# Mutating a nanobody against lysozyme

The target was lysozyme, and the binder was a nanobody (VHH) of 123 residues. All structures and binding outcomes here were computed, and none was measured in an assay.

Target sequence: MQQGYRYERTAPAGKAFAPGFAPELTPADMLSLGVFCGKYMTDCTAEFPASWFENAKLAGDRPDCSLNYFGVRASTPLRVWIEKGWIHPDDPRGWFQWYCRYYSGRRMPVEDRRQVARWRAFRRHAAQIVKNCNPGDPFCRPKQRQALLQWAYDSRIL

Starting nanobody: QVQLQESGGGLVQAGGSLRLSCTASGRTSSIGRYGWFRQAPGKEREFVATVPTFGTYTDYADSVKGRFTISRDNAKNTVYLQMNSLKPEDTAVYYCAAALSVRGRDAEYFRYWGQGTQVTVSS

Predicted starting complex, target first:
């Protein structure tokens, strides 16, 4: 949680999304299903509605990937993005931090277009699951399925 | 907090059948899978079967495949273990367990446990 960071919410929560941005899971859905080994949002309860955390799977001091819906670490490492300098200074934790704030009604037109484009590009991983797995099989490509959940795609049904 | 309570254990002759039930209460919305484990005297607790709360992909220990069936009734928050063709080596305390993820056999990842129900198979 960045100390002193403030932003305006100019859209109603969960509404007025950019054309073509259609996340399949809300931030609360993702937290309750189990994402990011339970660590990513452990210090964010003051910023977001308490209801998001009522059933959230949050780790203690260390990441705990048994909290992830598929029980595995996702195949897309966050550190690669940090090393390439692609993290926006307002959202230092990456795409999910942007998504939580966007969902809450923050609008940053240039940044939002970039993050929506990144979300749309991740859709190819959903197509790979559909091509190579029986629908809903949690034993088929669980790391890729976990990564999709962390980008708000409901890989449980693919 | 999730509480699990088993029932249906007892004494049965070899070749017979028995159905175990496990009722879950409390904050059950976070549960990704239920499982059954068993522990015979002097042995470590061993995996028997697991069923996810979403989807249909079950998993079984090799020693029970074809004889045991795990199922769930979402309306009743109840998980069942149908045990057929029982053998004396199936004698154990059977434990219901719940985990937050949808896959995996390892007992250490099951966060919630029932108190156990005794199954005794006589020859």
């Amino acid at each position: 949680m960045q100390q002193g960071y403030r932003y305006e919410r100019t859209a109603p929560a969960g509404k007025a999304f950019a054309p073509g941005f259609a996340p399949e899971l809300t931030p609360a859905d993702m937290l309750s299903l189990g994402v990011f080994c339970g660590k990513y949002m452990t210090d964010c309860t003051a910023e977001f509605p308490a209801s998001w955390f009522e059933n959230a799977k949050l780790a203690g001091d260390r990441p705990d990937c048994s909290l992830n819906y598929f029980g595995v670490r996702a195949s897309t490492p966050l550190r690669v993005w940090i090393e390439k300098g692609w993290i926006h200074p307002d959202d230092p934790r990456g795409w999910f931090q942007w998504y939580c704030r966007y969902y809450s009604g923050r609008r940053m037109p240039v940044e939002d277009r970039r993050q929506v484009a990144r979300w749309r590009a991740f859709r190819r991983h959903a197509a790979q699951i559909v091509k190579n797995c029986n629908p809903g099989d949690p034993f088929c490509r669980p790391k890729q399925r976990q990564a999709l959940l962390q980008w708000a795609y409901d890989s449980r049904i693919l | 907090q999730v509480q699990l309570q088993e029932s249906g254990g007892g004494l049965v002759q070899a070749g017979g059948s028995l159905r175990l039930s496990c009722t879950a209460s409390g904050r059950t919305s976070s549960i990704g899978r239920y499982g059954w484990f068993r522990q015979a005297p002097g042995k470590e607790r061993e995996f028997v079967a697991t069923v996810p709360t979403f989807g249909t992909y079950t998993d079984y220990a090799d020693s029970v495949k074809g004889r045991f069936t795990i199922s769930r009734d979402n309306a009743k928050n109840t998980v069942y273990l149908q045990m057929n063709s029982l053998k004396p080596e199936d004698t154990a305390v059977y434990y219901c367990a719940a985990a937050l993820s949808v896959r995996g056999r390892d007992a250490e990842y099951f966060r919630y446990w029932g108190q156990g129900t005794q199954v005794t198979v006589s020859s």

The site was mostly loops with some helix, taking in target residues 53–57 and 64–72, Pro138, Phe139, Arg156 and Ile157. Numbering runs sequentially along each chain and follows no antibody scheme. Each round tested a mutation on the template, meaning the best design so far.

## Round 1: Arg111→Lys

In CDR3, the binder's Arg111 formed a salt bridge with the target's Asp64. With lysine there, predicted affinity decreased, and the mutation was dropped.

The variant could not be placed confidently on the target. Lysine keeps the charge, so arginine's reach or forked hydrogen-bonding tip may have mattered.

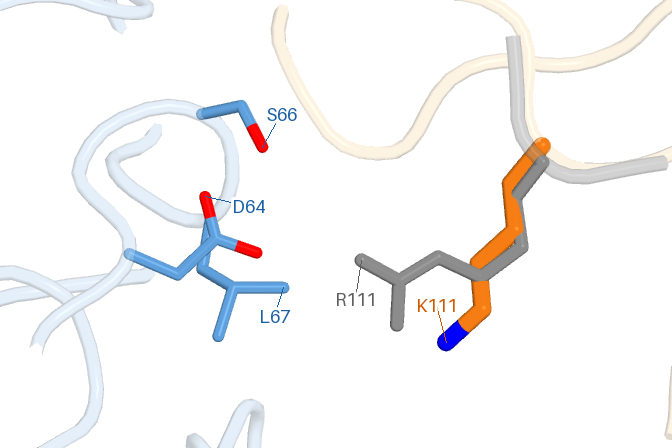
Arg111→Lys near Asp64, Ser66 and Leu67, with the old side chain gray, the new one orange and target residues blue. Only one of the repeated predictions is pictured each time, with dashes for its possible hydrogen bonds; the text follows the consensus of the predictions, so the two can differ.

## Round 2: Leu100→Val

Leu100, in CDR3, lay against the target's Lys57 and hydrogen-bonded to it through its own backbone. The valine variant was expected to be a weaker binder, so leucine stayed.

No reliable pose emerged. Shorter and branched near the backbone, valine may have reached less of the lysine's hydrocarbon stem.

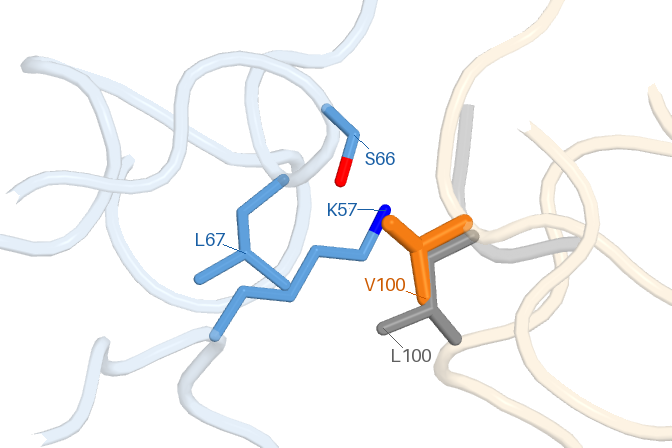
Leu100→Val with the target's Lys57, Ser66 and Leu67.

## Round 3: Phe54→Val

The binder's Phe54, in CDR2, rested on the target's Arg156 and Ile157. Computed binding went down with valine, and the template was unchanged.

The binding geometry was uncertain. A flat ring can lie against both arginine and an aliphatic side chain, a fit that valine probably could not reproduce.

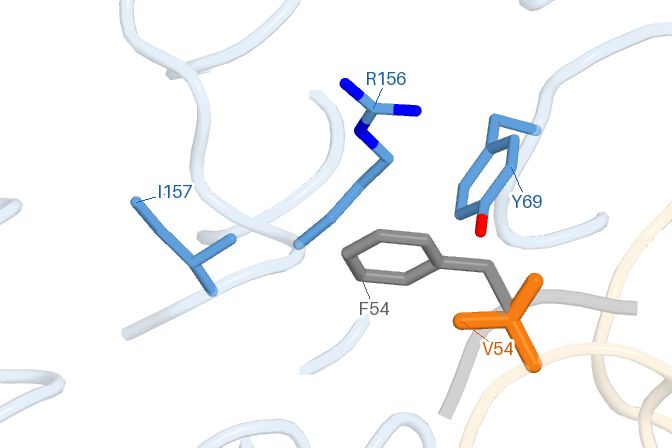
Phe54→Val beside the target's Tyr69, Arg156 and Ile157.

## Round 4: Ser30→Thr

The backbone of CDR1's Ser30 made a hydrogen bond to the target's Lys57. The threonine variant was predicted to bind more tightly and became the template.

Thr30 kept that bond and also touched the target's Asn55. Its extra methyl group plausibly added packing while the hydroxyl remained to suit a polar patch.

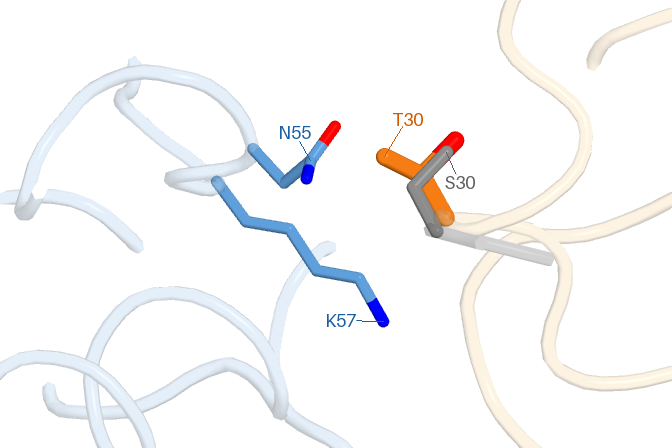
Ser30→Thr with the target's Asn55 and Lys57.

## Round 5: Arg103→Tyr

In the new template, CDR3's Arg103 hydrogen-bonded to the backbone of the target's Phe70 and contacted Phe70, Phe139 and Pro142. Predicted affinity decreased sharply with tyrosine, which was discarded.

The modelled complex was too uncertain to interpret. Despite the aromatic neighbours, a rigid ring may have fitted poorly where a flexible chain had lain.

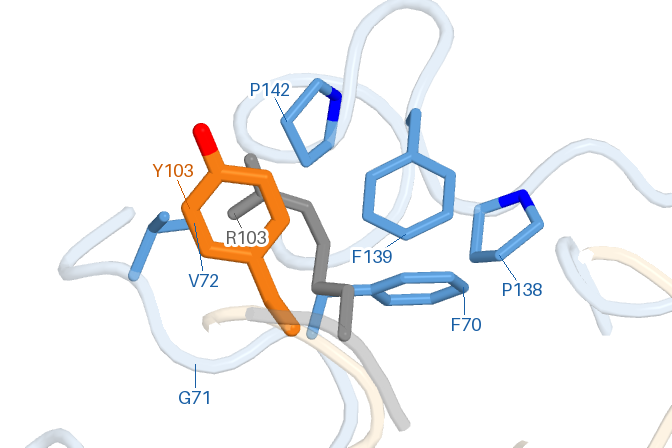
Arg103→Tyr among the target's Phe70, Gly71, Val72, Pro138, Phe139 and Pro142.

## Round 6: Arg103→Phe

Phenylalanine replaced the same binder arginine, between the target's Phe70 and Phe139. This variant was expected to be a much weaker binder, and Arg103 remained.

Again there was no dependable pose. Similar losses with and without a hydroxyl suggested that the ring shape, or the missing charged tip, was responsible.

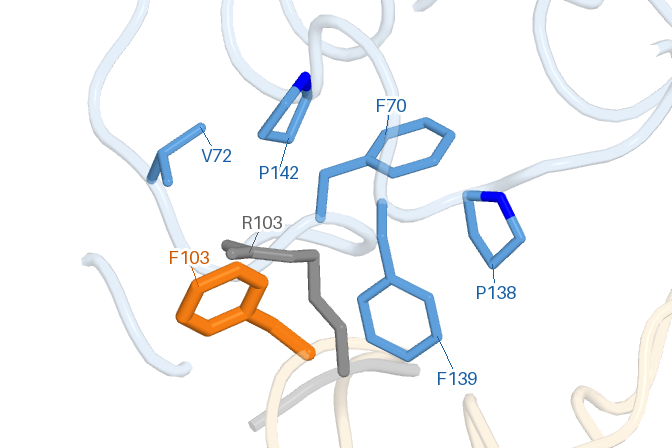
Arg103→Phe with the target's Phe70, Val72, Pro138, Phe139 and Pro142.

## Round 7: Tyr57→Leu

The binder's Tyr57, in CDR2, covered the target's Gly136, Asp137, Pro138 and Phe139 and hydrogen-bonded to the backbone of Pro135. With leucine, computed binding went down steeply, so tyrosine was kept.

The variant's position was unresolved. Hydrophobicity alone apparently could not replace a long, flat side chain with a polar end.

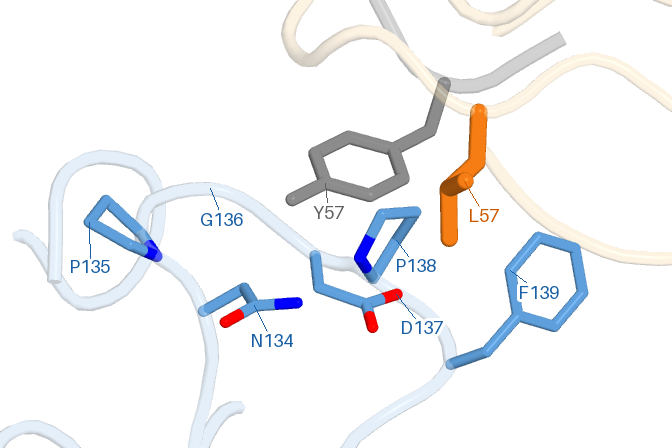
Tyr57→Leu against the target loop from Asn134 to Phe139.

## Round 8: Val102→Ile

Val102, in CDR3, sat against the target's Tyr69 and Phe70, with a hydrogen bond joining its backbone to that of Tyr69. The isoleucine variant was predicted to bind more weakly and was set aside.

Ile102 retained those contacts and reached the target's Pro138. Binder Arg27 gained contacts with target Asn55 and Ala56, as did Arg103 with Val72. However, Tyr57 and Arg103 lost their hydrogen bonds to the target backbone, and Arg103 left Phe139. The extra bulk may have displaced these neighbours.

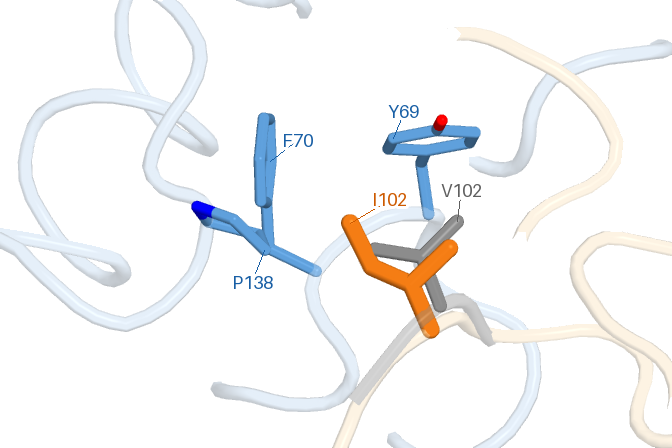
Val102→Ile beside the target's Tyr69, Phe70 and Pro138.

## Round 9: Phe54→Met

Methionine took the place of the binder ring that lay on the target's Arg156 and Ile157. A large decrease in predicted affinity followed, and the template stood.

No trustworthy pose was found. Methionine is closer than valine to phenylalanine in size, yet fared worse, suggesting that nonpolar bulk could not substitute for the ring.

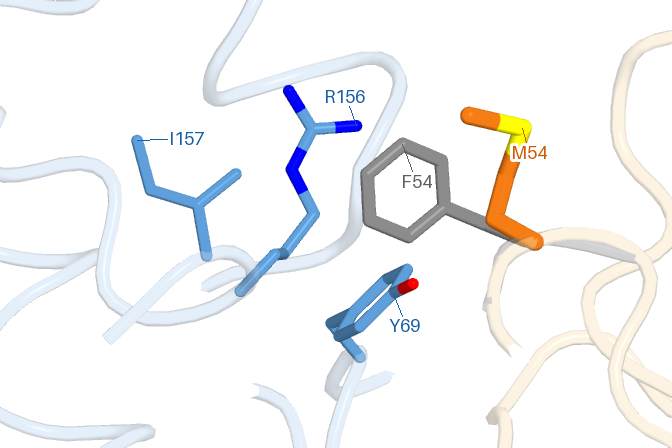
Phe54→Met with the target's Tyr69, Arg156 and Ile157.

## Round 10: Tyr57→Asp

The binder tyrosine spanning target residues 135–139 was changed to aspartate. The result was expected to be a far weaker binder and was not carried forward.

Its placement was unreliable. Aspartate offers little packing surface, and its charge might also have been repelled by the target's Asp137.

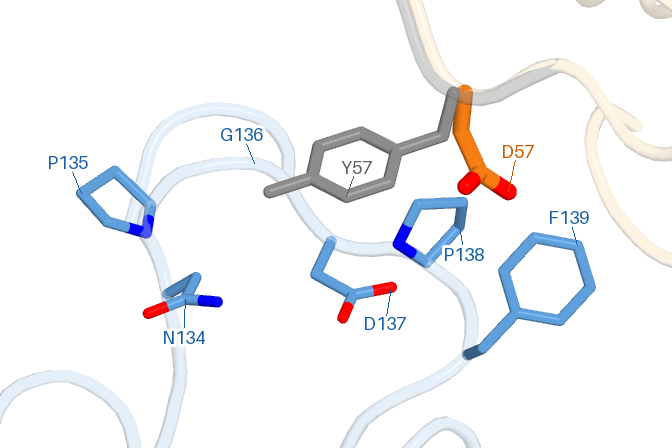
Tyr57→Asp, laid onto the earlier design's pose, near the target's Asn134 to Phe139.

## Round 11: Tyr57→Lys

Lysine replaced the binder's Tyr57, which lay along the target's Pro135–Phe139 loop. Computed binding went down, though less than with leucine or aspartate, and tyrosine stayed.

Within that loop, Lys57 touched only Phe139. Binder Arg27 and Val102 picked up target Asn55 and Pro138 respectively, while Tyr109 lost Ser66. Lysine's long stem probably preserved part of the ring's packing.

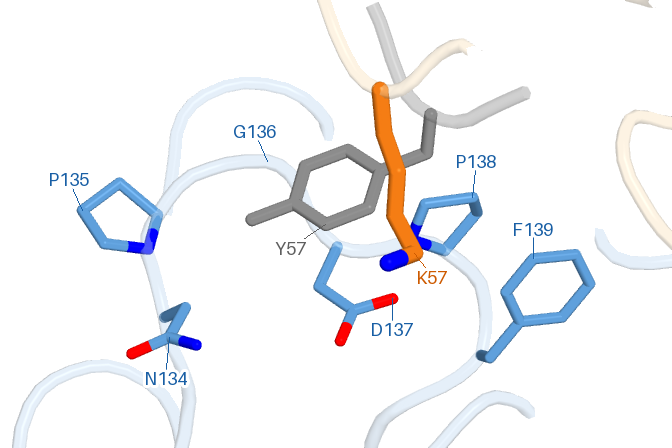
Tyr57→Lys alongside target residues Asn134 to Phe139.

## Round 12: Tyr57→Ser

Serine was substituted for the binder's Tyr57, whose hydrogen bond went to the target's Pro135. The variant was predicted to bind much more weakly and was dropped.

The model gave no convincing arrangement. Serine has a hydroxyl but presumably lacked the reach and surface to cover the loop.

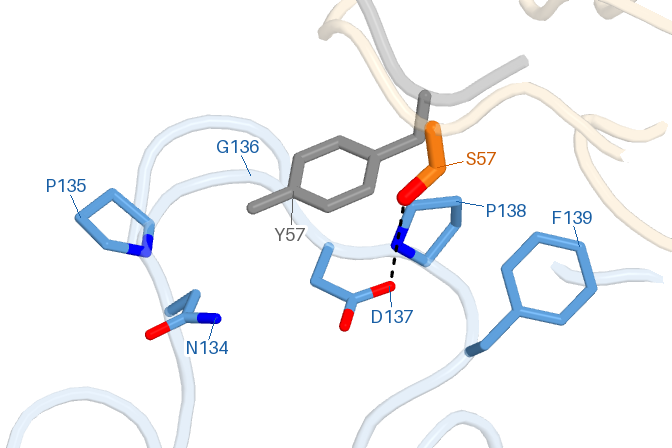
Tyr57→Ser facing the target's Asn134 to Phe139.

## Round 13: Gly32→Ala

Gly32, in CDR1, had no consistent contact with the target. With alanine, predicted affinity increased substantially, and this design became the template.

Ala32 met the target's Tyr69. Binder Arg27 gained contacts with target Asn55 and Ala56, and Val102 with Pro138. Meanwhile, Tyr57 lost its hydrogen bond to Pro135, and Arg103 lost both its bond to and its packing against Phe70, so those interactions seemed dispensable. The methyl group likely filled a gap by Tyr69 and may have stiffened CDR1.

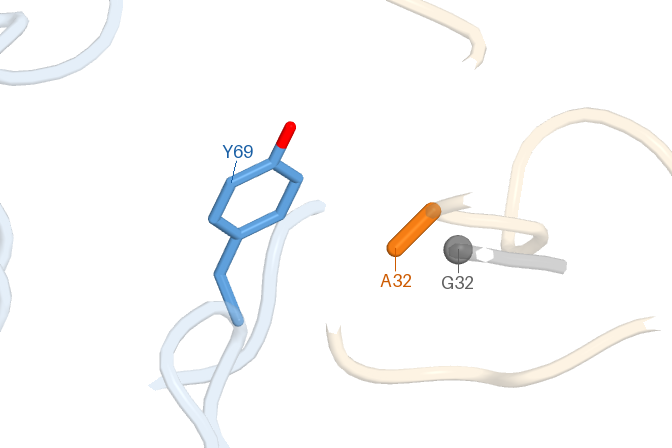
Gly32→Ala next to the target's Tyr69.

## Round 14: Phe54→Arg

Arginine replaced the binder's Phe54, which still contacted the target's Arg156 and Ile157. Computed binding went down markedly, and phenylalanine was retained.

Arg54 touched both residues and formed a salt bridge with the target's Asp154, but brought a positive charge close to Arg156. Binder Arg111 also lost its salt bridge to Asp64 and hydrogen bond to Ser66. Repulsion probably compounded the loss of the ring.

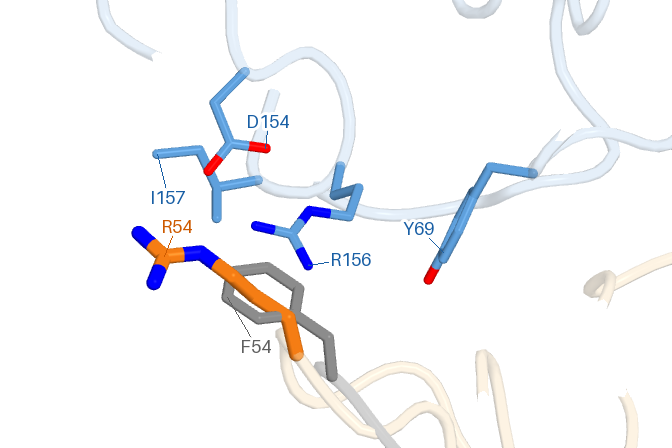
Phe54→Arg among the target's Tyr69, Asp154, Arg156 and Ile157.

## Round 15: Pro52→Leu

CDR2's Pro52 made no lasting contact with the target. The leucine variant was expected to be a stronger binder and was adopted as the template.

Leu52 reached the target's Pro138. Binder Tyr57 gave up Asp137 and Pro138, and Ser29 lost a hydrogen bond to Asn55. Leucine seemingly took over Pro138, offering a good nonpolar match for its ring.

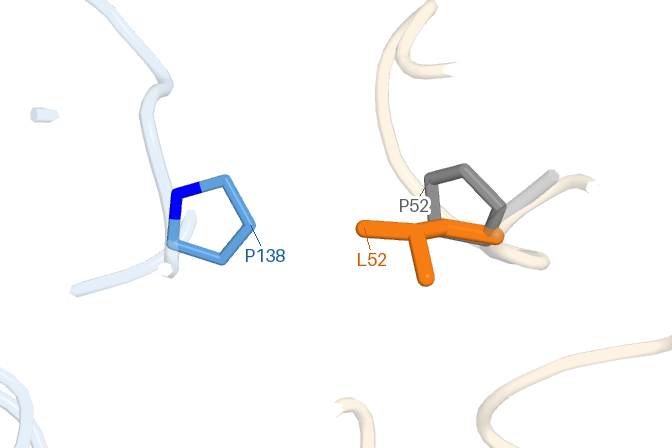
Pro52→Leu beside the target's Pro138.

## The resulting design

The best design combined Ser30→Thr, Gly32→Ala and Pro52→Leu. It was predicted to bind far more tightly than the starting nanobody, with a confidently modelled interface.

Final sequence: QVQLQESGGGLVQAGGSLRLSCTASGRTSTIARYGWFRQAPGKEREFVATVLTFGTYTDYADSVKGRFTISRDNAKNTVYLQMNSLKPEDTAVYYCAAALSVRGRDAEYFRYWGQGTQVTVSS

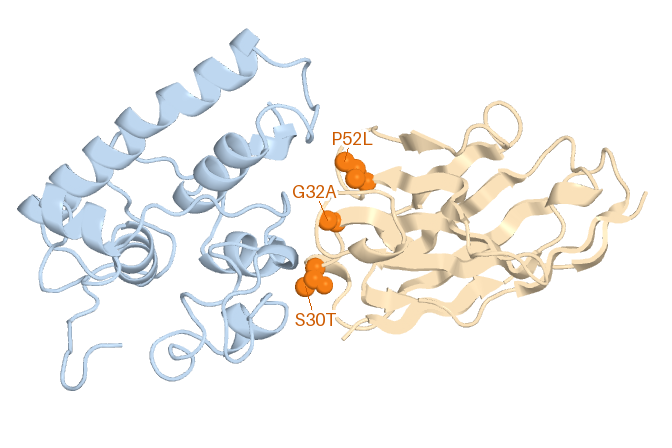
The whole final complex, with the target pale blue, the binder pale orange and side chains that differ from the start as orange spheres.

## What this target wants from a binder

The predictions favored modest additions of packing surface: threonine at binder position 30 against the target's Asn55 and Lys57, alanine at 32 against Tyr69, and leucine at 52 against Pro138.

They also favored keeping the binder's aromatic rings, Phe54 on the target's Arg156 and Ile157, and Tyr57 on Phe139. Binder Leu100 and Val102 combined packing with backbone hydrogen bonds, at target Lys57 and Tyr69 respectively. Arg27, never varied, bonded to the target backbone at Glu54 and Ala56. Arginine was preferred at 103 and 111, although the final contacts did not explain this well: Arg103 touched only Gly71, and Arg111's salt bridge no longer appeared.

The computed results argued against rings at binder position 103, nonaromatic residues at 54 or 57, lysine at 111, a shorter side chain at 100 and a larger one at 102. A new salt bridge or extra contact did not by itself ensure tighter predicted binding.